# Mutating a nanobody against an Enterobacter tail assembly chaperone

The target was a tail assembly chaperone from Enterobacter, possibly a single domain of it. The binding site spanned strands, loops and helices, with aromatic and aliphatic side chains lying beside charged ones.

Target: MIMGTAYVWSPSSSGFYPESEKERLKEIGAWPSDGVEVTEEEYEALFQVPPGKYIDTVDGRPGWVSAPTPPNSELLAKAISDLSAVYKSDINELNTAYLAAIVNDGPTEATKQLAVRNQITARKAKYATDIQEAKSRYPV

Starting nanobody: QVQLQESGGGLVQAGGSLRLSCAVSGITFSRLVMYWYRQAPGKQRELVAIILNDRNIHYADSAKGRFTISRDNTKNTVYLQMDNLKPEDTAVYYCNASLKKKDYWGQGTQVTVSS

Predicted starting complex, target first:
């Protein structure tokens, strides 16, 4: 019979304990001593969690709290990974263009090779700058 | 229809390790309290571990320090990592969930630890 309480919330363990399991959990010493009564309706409403939040204790009861911001070390690692992936792709394309310039003999061969070499040099310089900008954005 | 399917049992030498899995279907997994039990021949079924969430885990004394329960809500699966296994750990291992006074049990997976 539903009497308005379907769960208890334990602030110390940050968890719901179903009332239907109370006897079994008490026998094994796992039923919380600090449980706060929660109805089935409250329980279901709490699981409609807004973006960027998770369920934890708010003023002694279950509620929504904001997820922590990732540390700068994680943000920097992600930024470097993204920059490296684009860099590798761009360099691979330029290396392919350079090989094509070597294979295609002709009166403008040296000019084409130099142009691609300059593009490779510029791309490497841009990558180094992008890495320094990321480090400035996410100091560790 | 709710189904619990254990896997990962087998024969292992003493001191070895096994990882049991319990795949759950037909029910909202992320909100379940999940239990591992075991039953040796001629003995009553006994609790091994309980997981309510990542922060609320309980072990029987016989399992503490050697067994680790975990869950993956994206795979609807609960795990039991068993390390430093002993012959007395030989049993059929069952996963269990209960919802609204109904118990759901898997068919069990045999774990045999040789000396």
């Amino acid at each position: 019979m539903i009497m308005g309480t379907a769960y208890v919330w334990s602030p110390s363990s940050s968890g719901f304990y179903p009332e239907s399991e109370k006897e079994r959990l008490k026998e094994i010493g796992a039923w919380p001593s600090d449980g706060v009564e929660v109805t089935e309706e409250e329980y279901e409403a709490l699981f409609q969690v807004p973006p960027g939040k998770y369920i934890d204790t708010v003023d002694g009861r279950p509620g929504w709290v904001s997820a922590p911001t990732p540390p700068n070390s994680e943000l920097l690692a992600k930024a470097i990974s993204d920059l490296s992936a684009v860099y590798k792709s761009d360099i691979n394309e330029l290396n392919t263009a350079y090989l094509a310039a070597i294979v295609n003999d002709g009166p403008t061969e040296a000019t084409k090779q130099l142009a691609v070499r300059n593009q490779i040099t510029a791309r490497k310089a841009k990558y180094a700058t992008d890495i320094q900008e990321a480090k400035s954005r996410y100091p560790v | 229809q709710v189904q619990l399917q254990e896997s990962g049992g087998g024969l292992v030498q003493a001191g070895g390790s096994l990882r049991l899995s319990c795949a759950v279907s037909g029910i909202t997994f992320s909100r379940l309290v999940m239990y591992w039990y075991r039953q040796a021949p001629g003995k009553q079924r006994e609790l091994v571990a309980i997981i309510l969430n990542d922060r609320n885990i309980h072990y029987a004394d016989s399992a503490k320090g050697r067994f680790t329960i975990s869950r993956d809500n994206t795979k609807n699966t609960v795990y039991l990592q068993m390390d430093n296994l002993k012959p007395e750990d030989t049993a059929v291992y069952y996963c269990n969930a209960s919802l609204k006074k109904k118990d759901y049990w898997g068919q069990g997976t045999q774990v045999t630890v040789s000396s």

Numbering is sequential along each chain, with no antibody scheme. All structures and binding outcomes here were computed, not measured. Each step mutated the parent sequence, the best nanobody so far, and was compared with it.

Step 1. Y35E/D103E was predicted to bind more weakly. In the parent, CDR1's Tyr35 hydrogen-bonded to target Glu21 and lay against Arg24 and Leu25, while CDR3's Asp103 formed a salt bridge with that arginine. The variant had no reliable pose. Replacing the ring with an acid near Glu21 may have been costly.

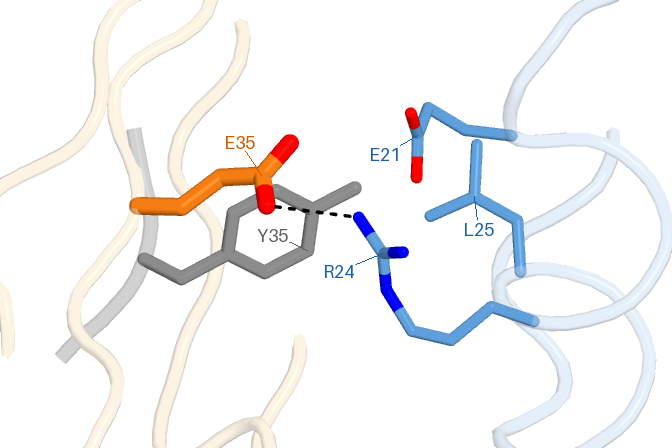
Y35E beside target Glu21, Arg24 and Leu25, with the old side chain gray, the new one orange and target residues blue. Here and below, any dashes link polar atoms that lie close in one sampled model; the description keeps to bonds found in a majority of the models.

Step 2. With Y35G/L52V/K100R, computed binding went down. Glycine removed the Tyr35 side chain, and valine shortened CDR2's Leu52, which had rested on target Tyr17. CDR3's Lys100 had no stable contact to lose. Reduced packing is a plausible cause, though the variant's placement was uncertain.

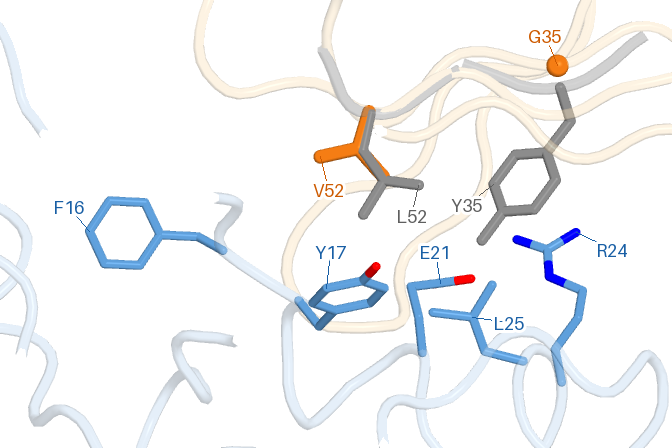
L52V and Y35G, overlaid on the parent's pose, near target Tyr17, Glu21, Arg24 and Leu25.

Step 3. R31S/N96D/K100R was predicted to diminish binding, and no convincing complex emerged. CDR1's Arg31 had paired with target Glu44 and leaned on Tyr43 and Phe47, a job needing length and charge that serine lacks. CDR3's Asn96 had hydrogen-bonded to target Arg24, so aspartate looked reasonable there, but its own effect was unresolved.

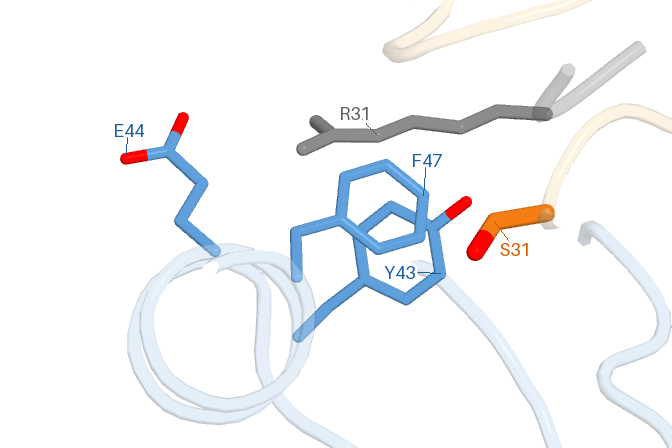
R31S near target Tyr43, Glu44 and Phe47.

Step 4. Computed binding fell sharply for V33A/L52Y/N56L, which could not be placed reliably. CDR1's Val33 had covered target Pro18, Leu52 had met Tyr17, and CDR2's Asn56 had hydrogen-bonded to target Ser13 and Tyr17. Alanine offers less surface, tyrosine needs more room and leucine's side chain cannot hydrogen-bond, so any could have contributed.

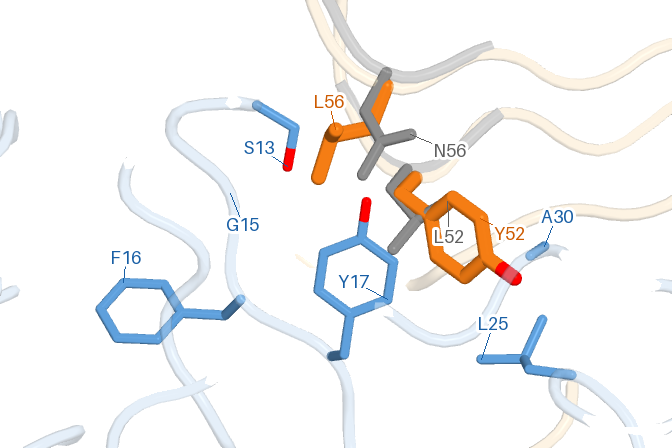
N56L and L52Y, overlaid on the parent's pose, near target Ser13, Gly15 and Tyr17.

Step 5. N53D/K101G was predicted to bind much more tightly and became the parent sequence. CDR2's residue 53 only brushed the target around Ser14 and Gly15, before and after. In CDR3, Lys101 had lacked stable contacts, and glycine just grazed target Ser20 and Glu21. The gains appeared elsewhere: binder Asn56 added hydrogen bonds to the backbone of target Ser13 and Ser14, and binder His58 bonded to Tyr17. Perhaps CDR2 settled better, but neither mutation could be credited alone.

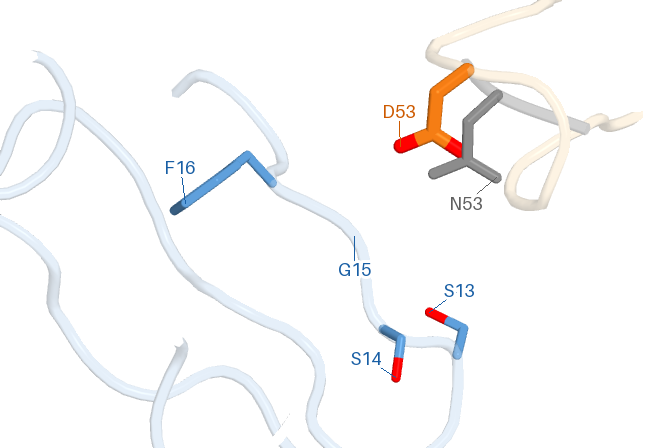
N53D beside target Ser13, Ser14, Gly15 and Phe16.

Step 6. R55G/G101W was predicted to bind far more weakly. CDR2's Arg55 had hydrogen-bonded to the backbone of target Ser14 and Ile55 and formed a salt bridge with target Asp56. Glycine kept none of this. The nanobody adopted a different pose, with Trp101 against target Asp90, Glu93, Leu94 and Arg123, contacts that apparently did not compensate.

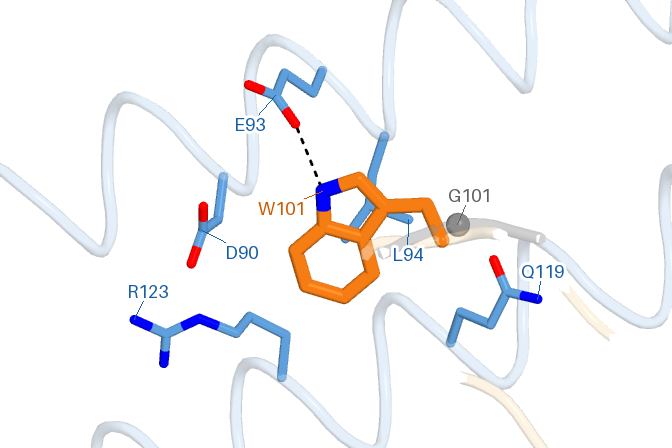
G101W near target Asp90, Glu93, Leu94 and Arg123, with the parent overlaid on the variant's pose.

Step 7. For R55H/K100L, computed binding dropped steeply. Histidine, shorter and mostly neutral, held none of Arg55's contacts, while Leu100 skimmed target Ser20 and Glu40 just as lysine had. Binder Arg31 and Asn56 also lost some contacts. The missing arginine was the likelier cause.

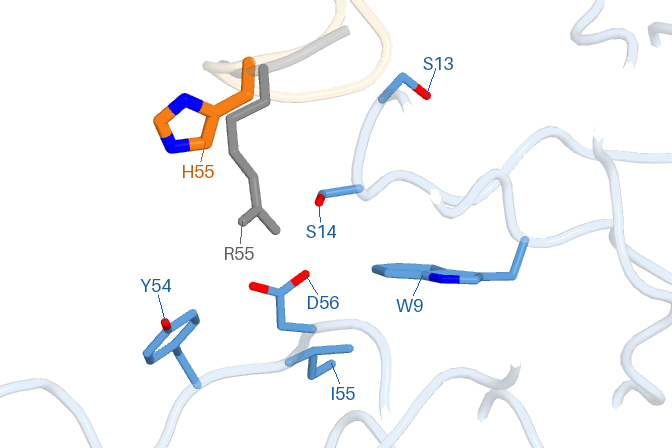
R55H near target Ser14, Ile55 and Asp56.

Step 8. Y35P/S98N/K100V was predicted to diminish binding greatly and gave no dependable pose. Tyr35 and CDR3's Ser98 had both hydrogen-bonded to target Glu21 and Arg24, whereas Lys100 was peripheral. Proline removed the tyrosine's ring and hydroxyl and may have distorted the strand, and asparagine may have crowded position 98.

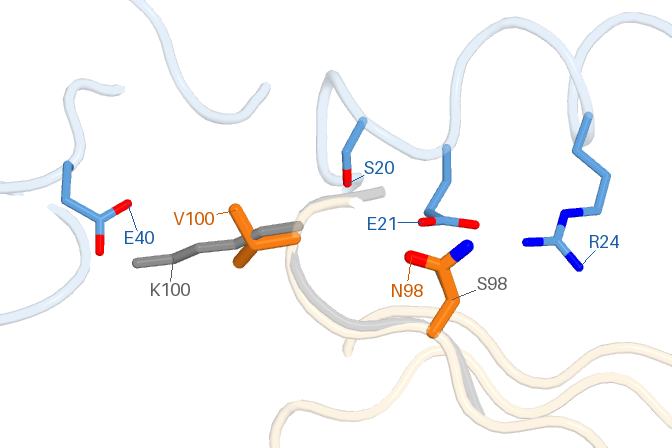
K100V and S98N, overlaid on the parent's pose, near target Ser20, Glu21, Arg24 and Glu40.

Step 9. Computed binding went up with F29V/I50L/H58F, which was carried forward. CDR1's residue 29 stayed off the target. In CDR2, Leu50 kept isoleucine's contacts with target Leu25 and Ile28, and Phe58 stayed on Ala30 while giving up histidine's hydrogen bond to Tyr17. Binder Tyr35 gained packing against Leu25 and Ile28, and Arg55 against Ser14, although Asn56 and Ser98 lost some contacts. A snugger hydrophobic fit may have outweighed those losses.

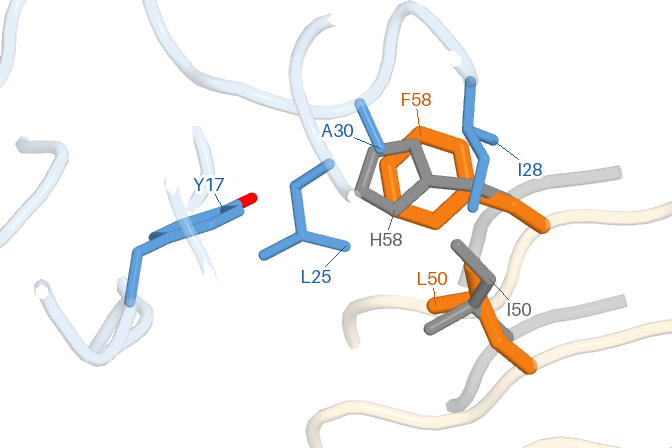
H58F and I50L near target Tyr17, Leu25, Ile28 and Ala30.

Step 10. T28S/S30N/S98A was predicted to boost binding and became the parent sequence. In CDR1, residue 28 still made no lasting contact, but Asn30 rested against target Phe47, which serine had only grazed. Ala98 packed against target Glu21 instead of hydrogen-bonding to it, and binder Lys100 gained a salt bridge with Glu40. These gains may have offset binder Asp103 nearing the like-charged Glu21 and some lost packing by Arg31 and Tyr35.

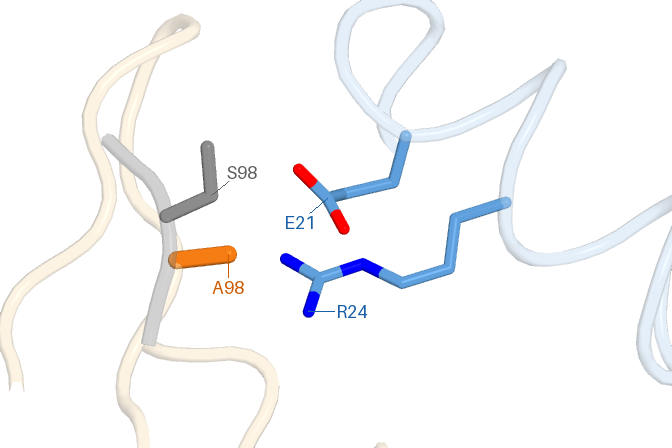
S98A beside target Glu21 and Arg24.

Step 11. With N56D/G101D, the nanobody was predicted to bind much more weakly, and its pose was unresolved. Asn56 had hydrogen-bonded to target Tyr17 and to Ser13, including its backbone. Aspartate has a similar shape but lacks the amide's hydrogen-bond donor. Gly101 had sat near target Ser20, where another acid might be repelled by neighboring Glu21.

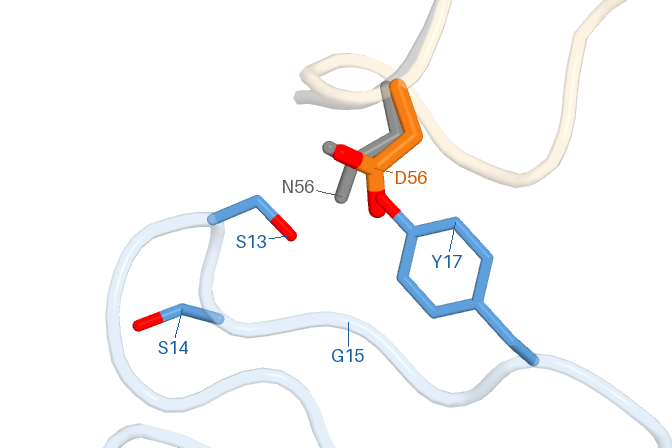
N56D, overlaid on the parent's pose, near target Ser13, Ser14, Gly15 and Tyr17.

Step 12. R31K/N56H/D103S sent computed binding far down. Lys31 kept the charge but lost arginine's contacts with target Glu44 and Phe47. His56 bonded to the backbone of target Ser13 and Ser14 but no longer to Tyr17. Ser103 escaped the repulsion from target Glu21 while sacrificing the Arg24 salt bridge. Scattered new packing elsewhere seemingly could not replace these polar links.

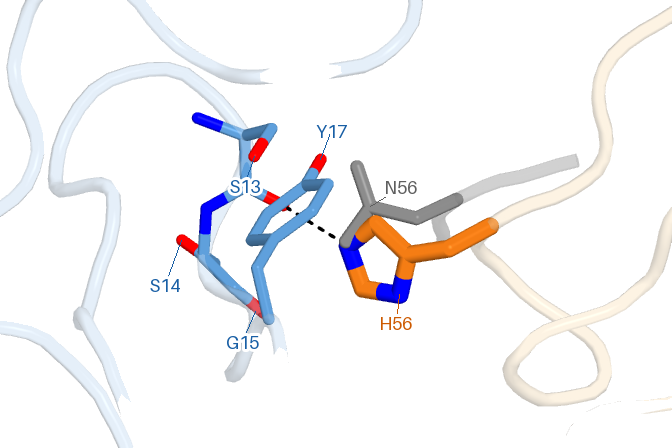
N56H near target Ser13, Ser14, Gly15 and Tyr17.

Step 13. V29S/N56L/A98S was predicted to bind far more weakly. Residue 29 remained out of contact, and Ser98 regained its hydrogen bond to target Glu21. Leu56 lay against target Ser13, Gly15 and Tyr17 without asparagine's hydrogen bonds, suggesting that this spot needs more than packing. Binder Arg55 also lost its salt bridge, and Asn30 slipped off target Phe47.

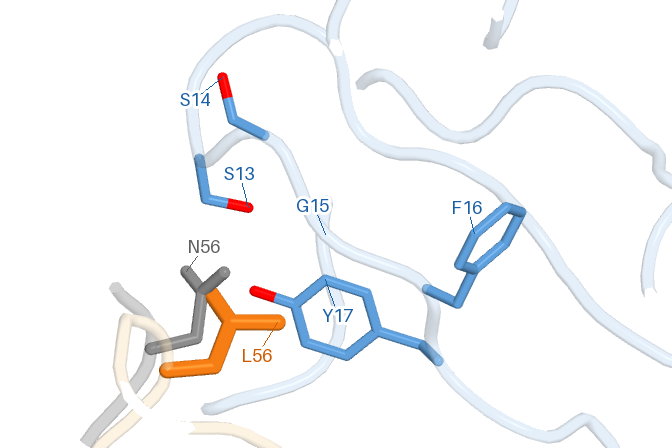
N56L near target Ser13, Gly15 and Tyr17.

Step 14. A large fall in computed binding followed R31S/R55Y, with no trustworthy pose. The parent's Arg31 and Arg55 had paired with target Glu44 and Asp56, respectively. Neither neutral replacement can form a salt bridge, so the nanobody probably lost its anchors in both CDR1 and CDR2.

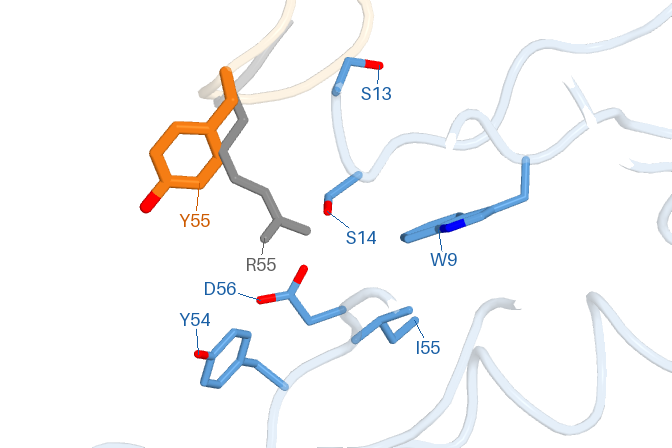
R55Y, overlaid on the parent's pose, near target Ser14, Ile55 and Asp56.

Step 15. V33T/L50D was predicted to diminish binding severely, leaving the placement uncertain. Val33 had packed against target Pro18, and Leu50 against Leu25 and Ile28. Both replacements brought polarity to nonpolar contacts, and burying aspartate's charge was probably especially costly.

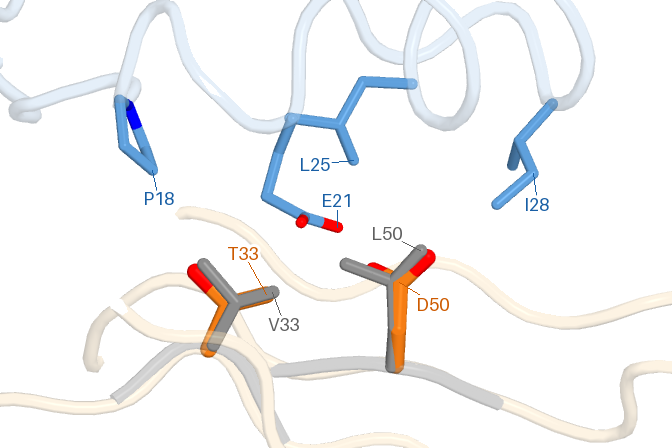
L50D and V33T, overlaid on the parent's pose, near target Pro18, Leu25 and Ile28.

The best design came from step 10 and carried T28S/F29V/S30N/I50L/N53D/H58F/S98A/K101G. It was predicted to bind much more tightly than the starting nanobody, with a confidently modelled interface.

Final nanobody: QVQLQESGGGLVQAGGSLRLSCAVSGISVNRLVMYWYRQAPGKQRELVALILDDRNIFYADSAKGRFTISRDNTKNTVYLQMDNLKPEDTAVYYCNAALKGKDYWGQGTQVTVSS

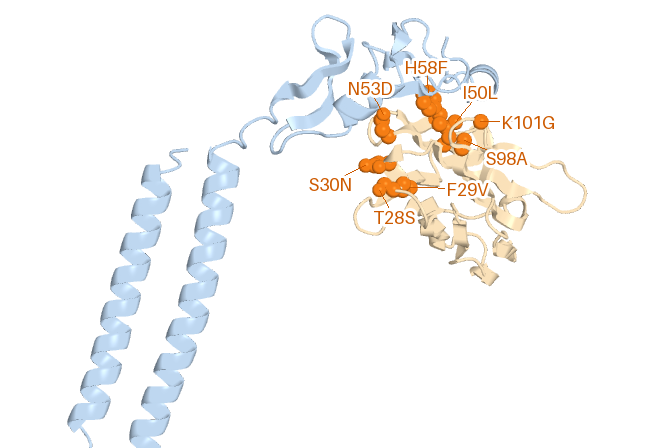
The final complex, with the target pale blue, the binder pale orange and side chains that differ from the start as orange spheres.

Because mutations always came in groups, preferences at single positions remain inferences. The predictions favor nonpolar binder residues over the target's hydrophobic patches: Val33 on Pro18, Leu52 on Tyr17, Leu47 and Leu50 by Ile28, and Phe58 on Ala30. They also favor binder Tyr35, Tyr37, Asn96 and Asp103 as polar partners for target Arg24, with a small residue at binder position 98 beside target Glu21.

Around these, the models favor arginines at binder positions 31 and 55, reaching target Glu44 and Asp56, and asparagine at 56, linking target Ser13 and Tyr17. Every variant that replaced one of those residues or Tyr35 was predicted to bind more weakly. The predictions argue against such swaps, even conservative ones, as well as against charge on the hydrophobic patches and a bulky or acidic residue at binder position 101.